Substitutions in a minibinder designed against ThiS

The target, the sulfur carrier protein ThiS from Bacteroidota: MHVIVNQQAMELPDSASVPDLLSALQINSIKGIALAVNDQIVRREHWNDFRFSSNDNILIIKATQGG

The starting binder, 94 residues long: MNKEVLQAFIEFISIVLEEVPEEKDIDELLEYFIKIIKKISKEEKELFAKLIKLLSEKDKKEFARKFIKFVKENKGNIENFLKFLELLEKKAKQ

Folding the sequences together gives this model.
């Protein structure tokens, strides 16, 4: 399915999870990451249950770790 | 919002998240940030992005800490964001 991640088009598996998104972005750690979907925060306690839909507008921001 | 403006916002919030000591505050800061983006005008978004790009890396970190304090002191109240932009403009001209 097609989604938009930080204004860039991206392909994810159907019913992709938050871990699937992190893997696609080559992100190895969940520390310092904030996630919003369609302008709504997806809190960490819901990451295991959350599933993306086609054409979701995803904002994912990772804390900088000194470069 | 154009791609360049969004990238400037993402860069700034990435610095904000690095300065926050507690993981529980990360989601709250992004939530406030999203509310601000939805409320401010296109011109204000562009001004913010332009001003952030003018700051040195040291000044970006200092301003990120001020943003964290601003969010905590205003607790979901975003009406004073224009005052925050004034502080940014002043800092960027130094």
């Amino acid at each position: 399915m097609h989604v938009i991640v930080n204004q860039q088009a991206m392909e994810l598996p159907d019913s992709a999870s938050v871990p699937d998104l992190l893997s696609a972005l080559q992100i190895n750690s969940i520390k310092g990451i904030a996630l919003a979907v369609n302008d709504q925060i997806v809190r960490r306690e819901h990451w295991n249950d959350f599933r993306f839909s086609s054409n979701d507008n995803i904002l994912i921001i990772k804390a900088t770790q000194g470069g | 919002m154009n791609k360049e403006v969004l990238q400037a916002f993402i860069e700034f919030i990435s610095i904000v998240l690095e300065e926050v000591p507690e993981e529980k505050d990360i989601d709250e800061l992004l939530e406030y940030f999203i509310k601000i983006i939805k409320k401010i005008s296109k011109e204000e978004k562009e001004l913010f992005a332009k001003l952030i790009k003018l700051l040195s890396e040291k000044d970006k970190k200092e301003f990120a800490r001020k943003f964290i304090k601003f969010v905590k002191e205003n607790k979901g109240n975003i009406e004073n964001f224009l005052k925050f932009l004034e502080l940014l403009e002043k800092k960027a001209k130094q």

The site centred on a nonpolar strand surface of the target: Ala34, Leu35, Ala36, Leu59 and Ile61, with Ile41 and Ala63 in adjoining loops. Around it lay the target's polar Asn6, Gln7 and Thr64 and charged Asp39, Arg43 and Arg44. The binder's first helix ran from target Asn6 past Ile61 to Thr64, while its second crossed Gly32, Ala34 and Ile41 to reach Asp39.

All structures and binding outcomes here were computed, and none was checked by experiment. Substitutions were always in the binder, and each variant was built on and compared with the working design, meaning the best one so far.

1. Asp27→Leu gave a far lower predicted affinity than the starting design. Asp27, in helix 2, had only grazed target Ala34, Ile41, Arg43 and Arg44. The variant could not be placed reliably on the target, so there were no new contacts to inspect. A greasy side chain may have been a poor neighbour for two arginines. Asp27 stayed.

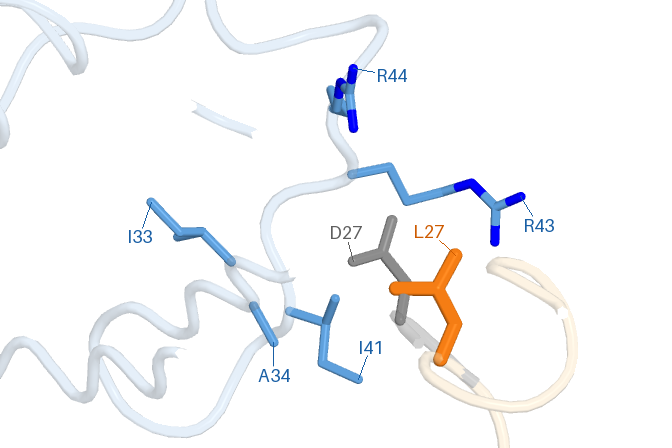
Asp27→Leu near target Ala34, Ile41, Arg43 and Arg44, with the old side chain gray, the new one orange and target residues blue. Each close-up shows one of several predicted models, with close polar atoms joined by dashes; the discussion ignores those that don't recur across predictions.

2. Against the working design, Leu6→Phe won on predicted affinity. Leu6, in helix 1, had rested against target Asn6 and Gln7. Phenylalanine kept both contacts and also reached Leu59, suggesting that the larger ring bridged the polar loop and the nonpolar strand. Binder Ile34 picked up target Leu59 too, while binder Ile10 let go of Asn6 and Leu59. Phe6 was carried forward.

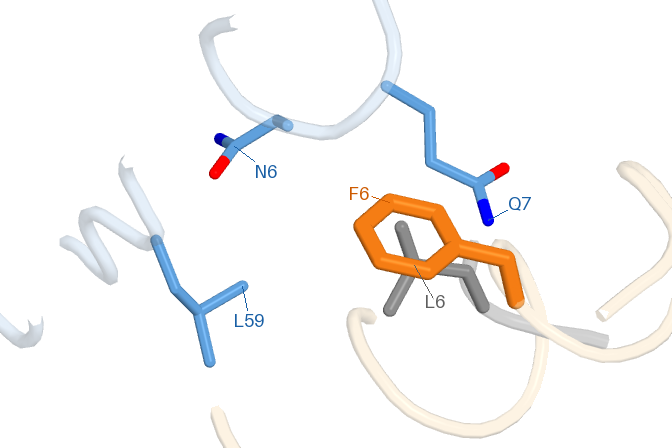
Leu6→Phe beside target Asn6, Gln7 and Leu59.

3. Benchmarked against the working design, Phe6→Met with Leu30→Asp ranked far lower for predicted binding. Phe6 had touched target Asn6, Gln7 and Leu59, and Leu30, in helix 2, had sat on Ala34, Ile41 and Ile61. No dependable complex emerged. Burying a carboxylate against that nonpolar surface would be costly, but the loss of the ring could also have contributed. Neither substitution was kept.

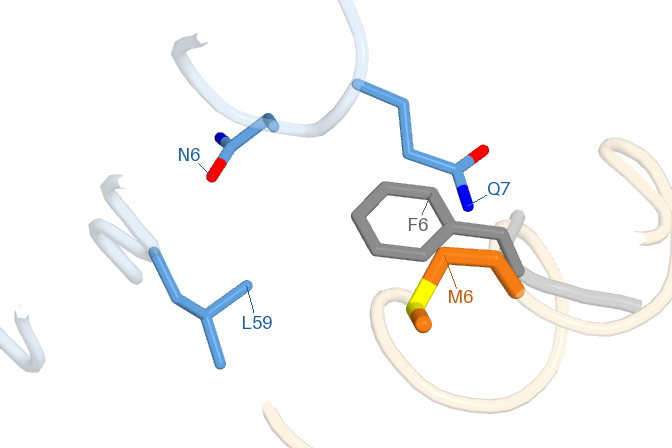
Phe6→Met near target Asn6, Gln7 and Leu59, with the variant laid onto the earlier design's pose.

4. With Phe6→Arg and Glu28→Leu together, predicted affinity went down sharply. Glu28, in helix 2, had made no consistent contact with the target, and the variant's binding mode was too uncertain to read. Putting a charge where the ring had met target Leu59 was a plausible cause, although the two effects could not be separated. Both were discarded.

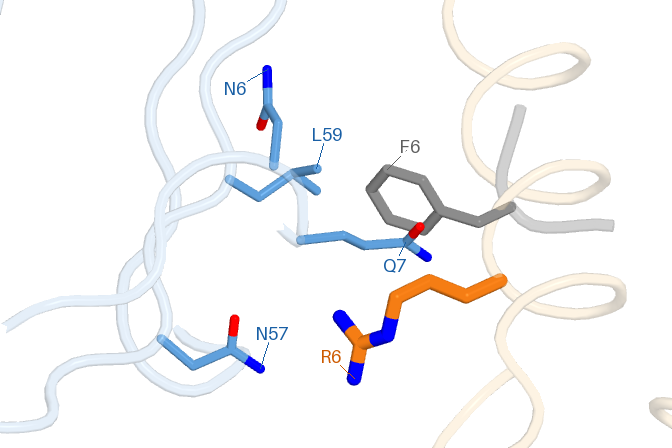
Phe6→Arg near target Asn6, Gln7, Asn57 and Leu59.

5. As a variant of the working design, Ile10→Tyr was predicted to be about equally effective as a binder. Both side chains lay against target Ile61 from helix 1, so the larger ring found no additional partner. Elsewhere, binder Glu18 lost touch with target Gln65, and binder Glu23 with target Lys31. Ile10 stayed.

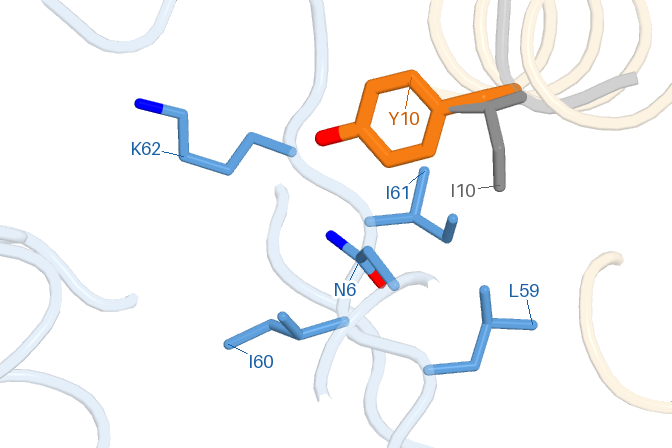
Ile10→Tyr beside target Asn6, Leu59, Ile61 and Lys62.

6. The modelled complex suggested that Phe6→Trp with Glu28→Ser loosened binding. Tryptophan kept the contacts with target Asn6, Gln7 and Leu59 and added a hydrogen bond to the Asn6 backbone, while binder Leu30 gained Leu59. Position 28 stayed clear of the target. These contacts did not explain the decline, which could have come from the bulkier ring, from serine's weaker preference for helices, or both. The pair was dropped.

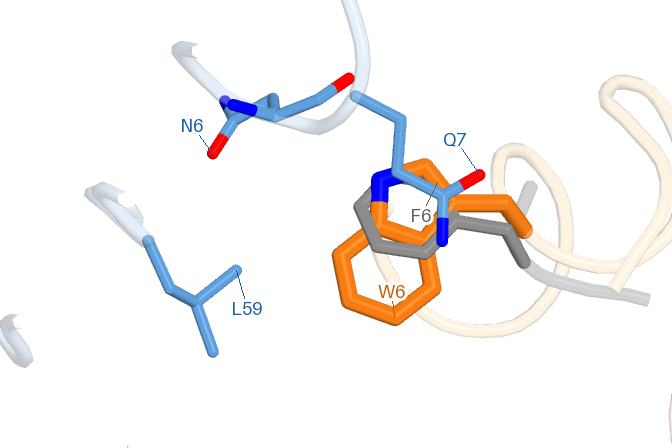
Phe6→Trp beside target Asn6, Gln7 and Leu59.

7. For Ile10→Glu, predicted affinity was similar to that of the working design. The nonpolar contact with target Ile61 gave way to a hydrogen bond with target Asn6. Since isoleucine, tyrosine and glutamate all fared alike, position 10 seemed to be a tolerant spot where either kind of contact would serve. Ile10 was retained.

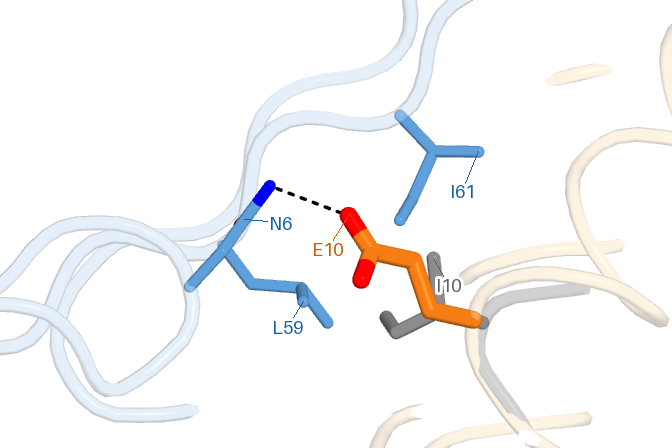
Ile10→Glu near target Asn6, Leu59 and Ile61.

8. Lys38→Phe lost heavily to the working design on predicted affinity. Lys38, in helix 2, had lain against target Asp39, and the variant found no trustworthy placement. A flexible, positive side chain suits an exposed carboxylate, whereas a phenyl ring offers it neither a countercharge nor a conventional hydrogen bond, which may account for the result. Lys38 stayed.

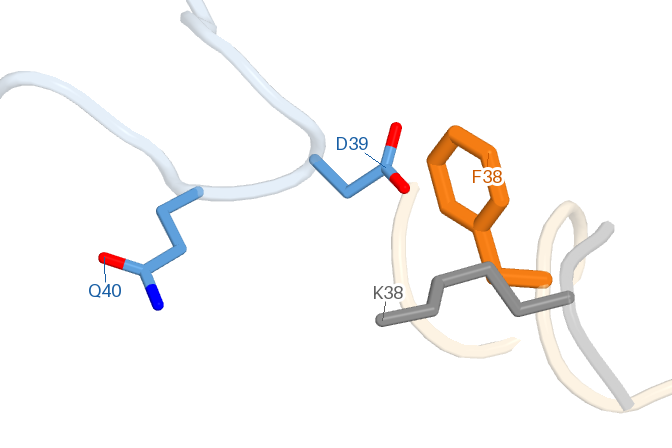
Lys38→Phe near target Asp39 and Gln40.

9. Ile26→Arg ranked higher for predicted binding than the working design. Ile26, in helix 2, had contacted target Gly32 and Ile33, and arginine kept only Gly32. Binder Glu23 also lost its contact with target Lys31 and its hydrogen bond to the Gly32 backbone. A long polar side chain may have suited this loop edge, but the contacts offered no explanation for the gain. Arg26 was carried forward.

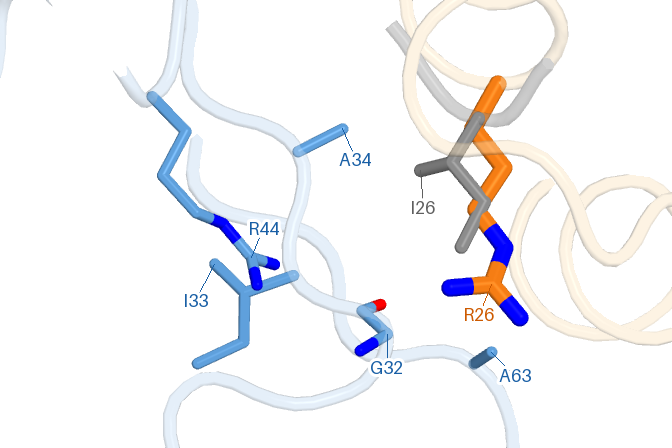
Ile26→Arg near target Gly32, Ile33, Ala34 and Arg44.

10. Predicted affinity for the Leu30→Phe, Glu31→Gln variant went down. The ring kept leucine's partners, target Ala34, Ile41 and Ile61, and added Leu35, Ala36 and Leu59. Gln31 touched target Ile41 as glutamate had, and formed a hydrogen bond to the Asp39 backbone. The extra contacts may have reflected crowding between helix and strands, though neither substitution could be blamed alone. Both were set aside.

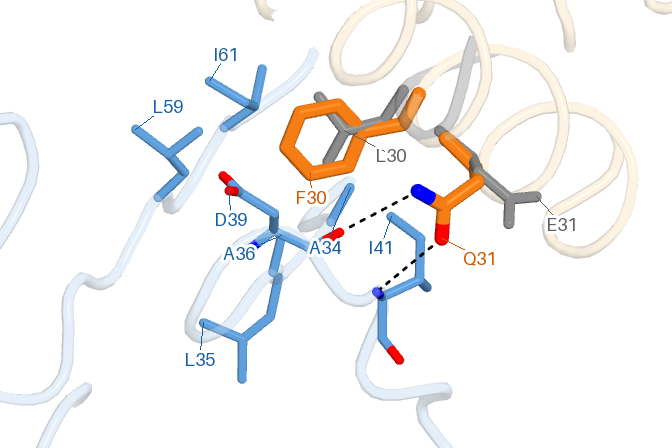
Leu30→Phe and Glu31→Gln against target Ala34, Ala36, Asp39, Ile41, Leu59 and Ile61.

11. Ile15→Val was expected to bind the target about as well as the working design. Although position 15 belonged to helix 1, neither side chain made lasting contact with the target, so removing one methyl group presumably changed little at the interface. Ile15 stayed.

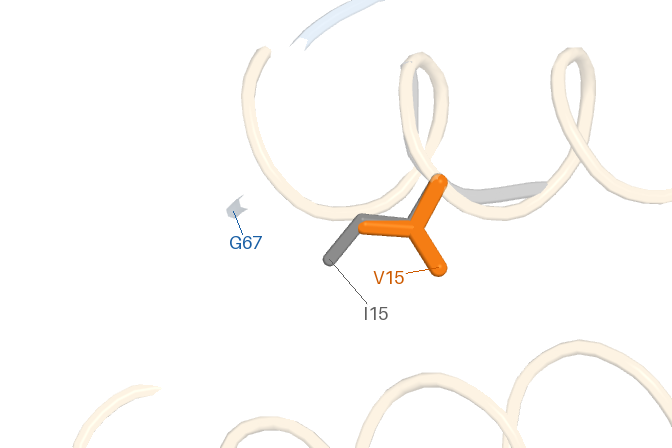
Ile15→Val with target Gly67.

12. The model suggested that Glu18→Gly tightened binding relative to the working design. Glu18, in helix 1, had hydrogen bonded to target Thr64, whereas glycine merely brushed Ala63 and Thr64. However, binder Ser14 regained a backbone-to-backbone hydrogen bond with Thr64 that had been present in the starting design. Removing the side chain may have let this end of the target settle against the binder's main chain. Gly18 was carried forward.

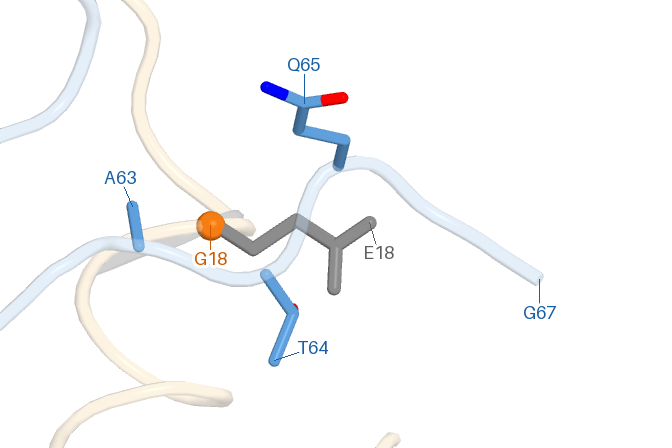
Glu18→Gly near target Ala63, Thr64, Gln65 and Gly67.

13. Asp27→Ser left predicted affinity similar to the working design's. Aspartate had by then been resting on target Ile41, while serine only skimmed Ile41 and Arg43. Binder Glu23 moved its salt bridge from target Arg44 to Arg43 and hydrogen bonded to the Arg44 backbone. Taken with the leucine result on the starting design, this suggested that a small polar residue mattered more here than the charge. Asp27 was retained.

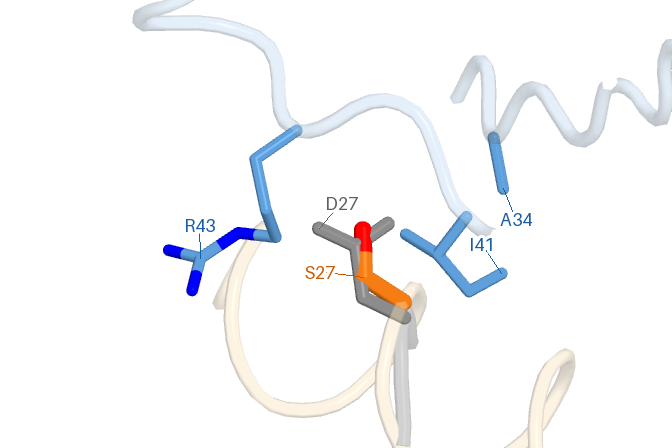
Asp27→Ser near target Ala34, Ile41 and Arg43.

14. Against the working design, Phe6→Pro with Ser14→Ala lost on predicted affinity. Proline, which also tends to disrupt helices, held none of the ring's contacts. Ala14 kept the main-chain hydrogen bond with target Thr64 but, lacking a hydroxyl, lost the one to the Lys62 backbone. Binder Ile10 and Leu30 both left target Ile61, and the backbone hydrogen bond to target Gln7 shifted from binder Met1 to Val5. Either substitution could have been responsible, and neither was kept.

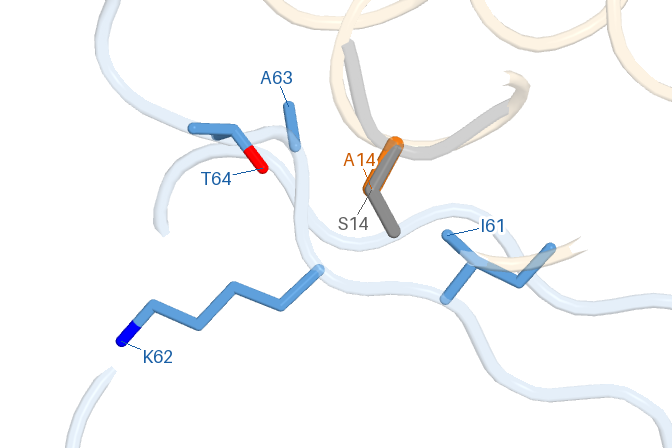
Ser14→Ala beside target Ile61, Lys62, Ala63 and Thr64.

15. Benchmarked against the working design, Leu51→Ser with Leu88→Met ranked higher for predicted binding. These positions, in helices 3 and 5, were away from the target before and after, and the only interface change was that binder Ile10 lost target Ile61. The contacts did not account for the improvement, which might have arisen within the binder's own fold. Both were carried forward, with their separate contributions unknown.

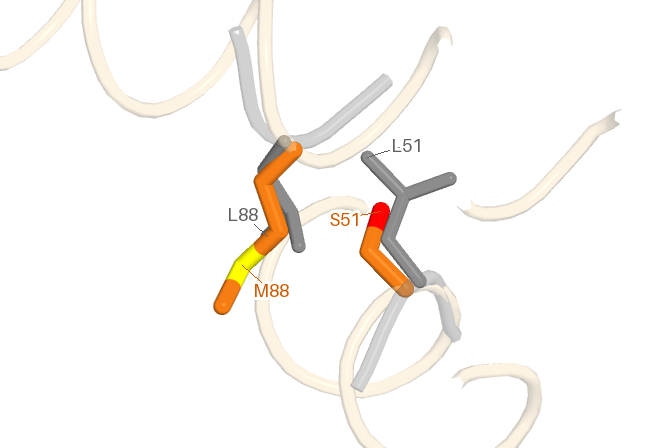
Leu51→Ser and Leu88→Met, with no target residue close enough to be drawn.

16. Predicted affinity for Leu30→Ala went down. Leucine had sat firmly on target Ala34, Ile41 and Ile61, and alanine scarcely reached them, probably leaving a gap in the middle of the interface. Binder Arg26 also ceased to lie near the like-charged target Arg44, but any relief from that was evidently insufficient. Leu30 stayed.

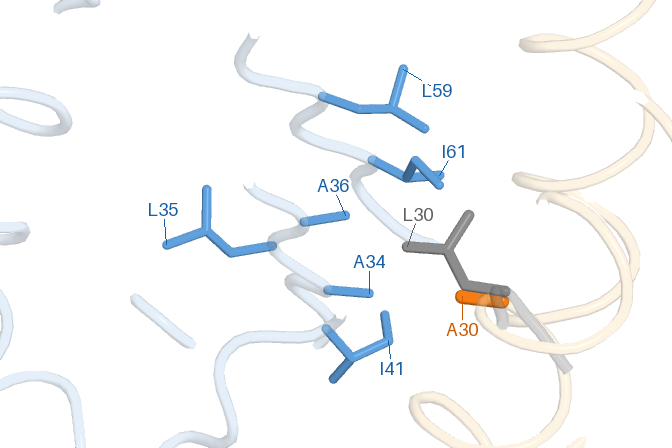
Leu30→Ala facing target Ala34, Ala36, Ile41, Leu59 and Ile61.

17. Leu17→Met was predicted to be about as effective a binder as the working design. From helix 1, methionine kept leucine's contacts with target Ile61 and Ala63 and extended to Ala34, while binder Ile10 recovered Ile61. Two nonpolar side chains of similar size apparently covered this patch equally well. Leu17 was retained.

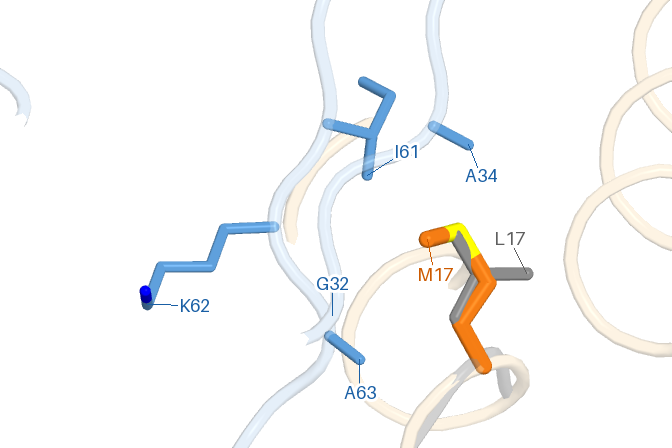
Leu17→Met against target Ala34, Ile61 and Ala63.

18. The modelled complex suggested that Leu30→Tyr greatly loosened binding. Like phenylalanine earlier, tyrosine added target Leu35, Ala36 and Leu59 to leucine's partners, and it also hydrogen bonded to the Leu59 backbone. Binder Ile10 regained target Ile61, but Arg26 lost target Gly32 and Ile34 lost target Leu59. Those losses on either side in helix 2 suggested that an oversized ring had pushed the helix out of place. Leu30 stayed.

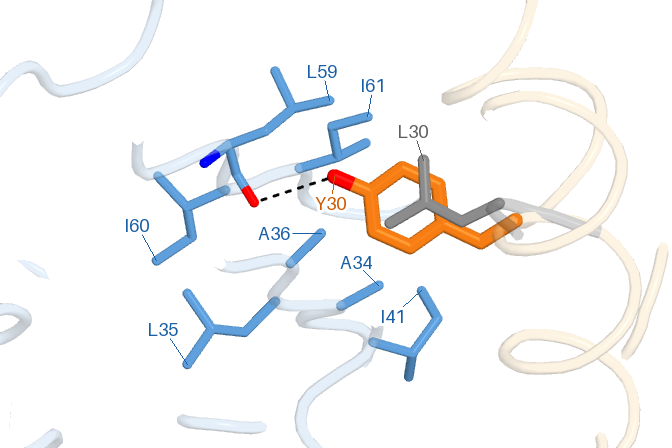
Leu30→Tyr against target Ala34, Leu35, Ala36, Ile41, Leu59 and Ile61.

19. For Phe6→Asp, predicted affinity was lower than that of the working design. Aspartate touched only target Gln7, giving up Asn6 and Leu59, and binder Met1 lost its backbone hydrogen bond to Gln7. New contacts from binder Ile10 to target Asn6 and Ile61 did not make up for it. A short, charged side chain seemed unable to replace the ring's reach to the nonpolar strand. Phe6 stayed.

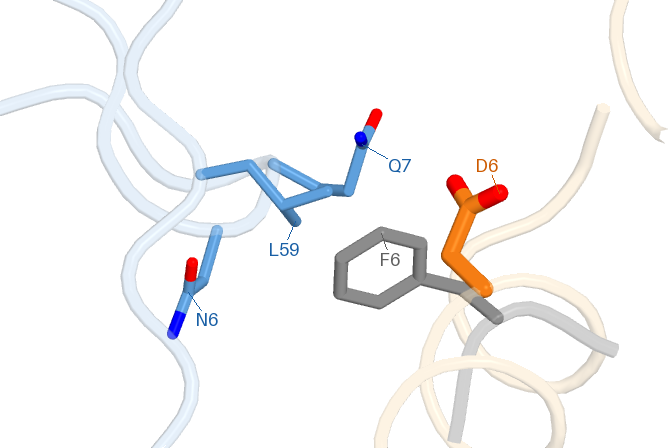
Phe6→Asp near target Asn6, Gln7 and Leu59.

The best design overall was variant 15, carrying Leu6→Phe, Glu18→Gly, Ile26→Arg, Leu51→Ser and Leu88→Met. It was predicted to bind far better than the starting design, with a confidently modelled interface.

Its sequence: MNKEVFQAFIEFISIVLGEVPEEKDRDELLEYFIKIIKKISKEEKELFAKSIKLLSEKDKKEFARKFIKFVKENKGNIENFLKFLELMEKKAKQ

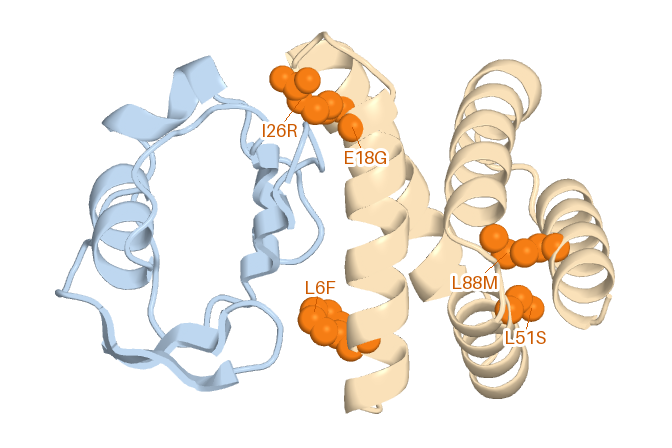
The whole final complex, with the target pale blue, the binder pale orange and the side chains that differ from the start as orange spheres.

For this target, the predictions favored a closely fitted nonpolar centre. Binder position 30 did best with leucine over target Ala34, Ile41 and Ile61: alanine looked too small and tyrosine too large, and the paired variants containing phenylalanine or aspartate also fell behind. Position 6 did best with phenylalanine spanning target Asn6, Gln7 and Leu59. Leucine or methionine served at position 17, over target Ile61 and Ala63. Binder Ile13 on target Ile61 and binder Ile34 on target Asp39 and Leu59 completed the surface, though neither was varied.

Around the edge, the predictions favored Lys38, salt-bridged to target Asp39 in the final model, a small polar residue at 27, and arginine over isoleucine at 26. Glycine beat glutamate at 18, with binder Ser14 hydrogen bonded to the backbones of target Lys62 and Thr64. Binder Glu23 paired with a target arginine but was never substituted, while positions 10 and 15 tolerated what was tried. The choices to avoid, by these predictions, were greasy replacements at 27 and 38, a short charged residue at 6, and extra bulk at 30, even when it brought more contacts.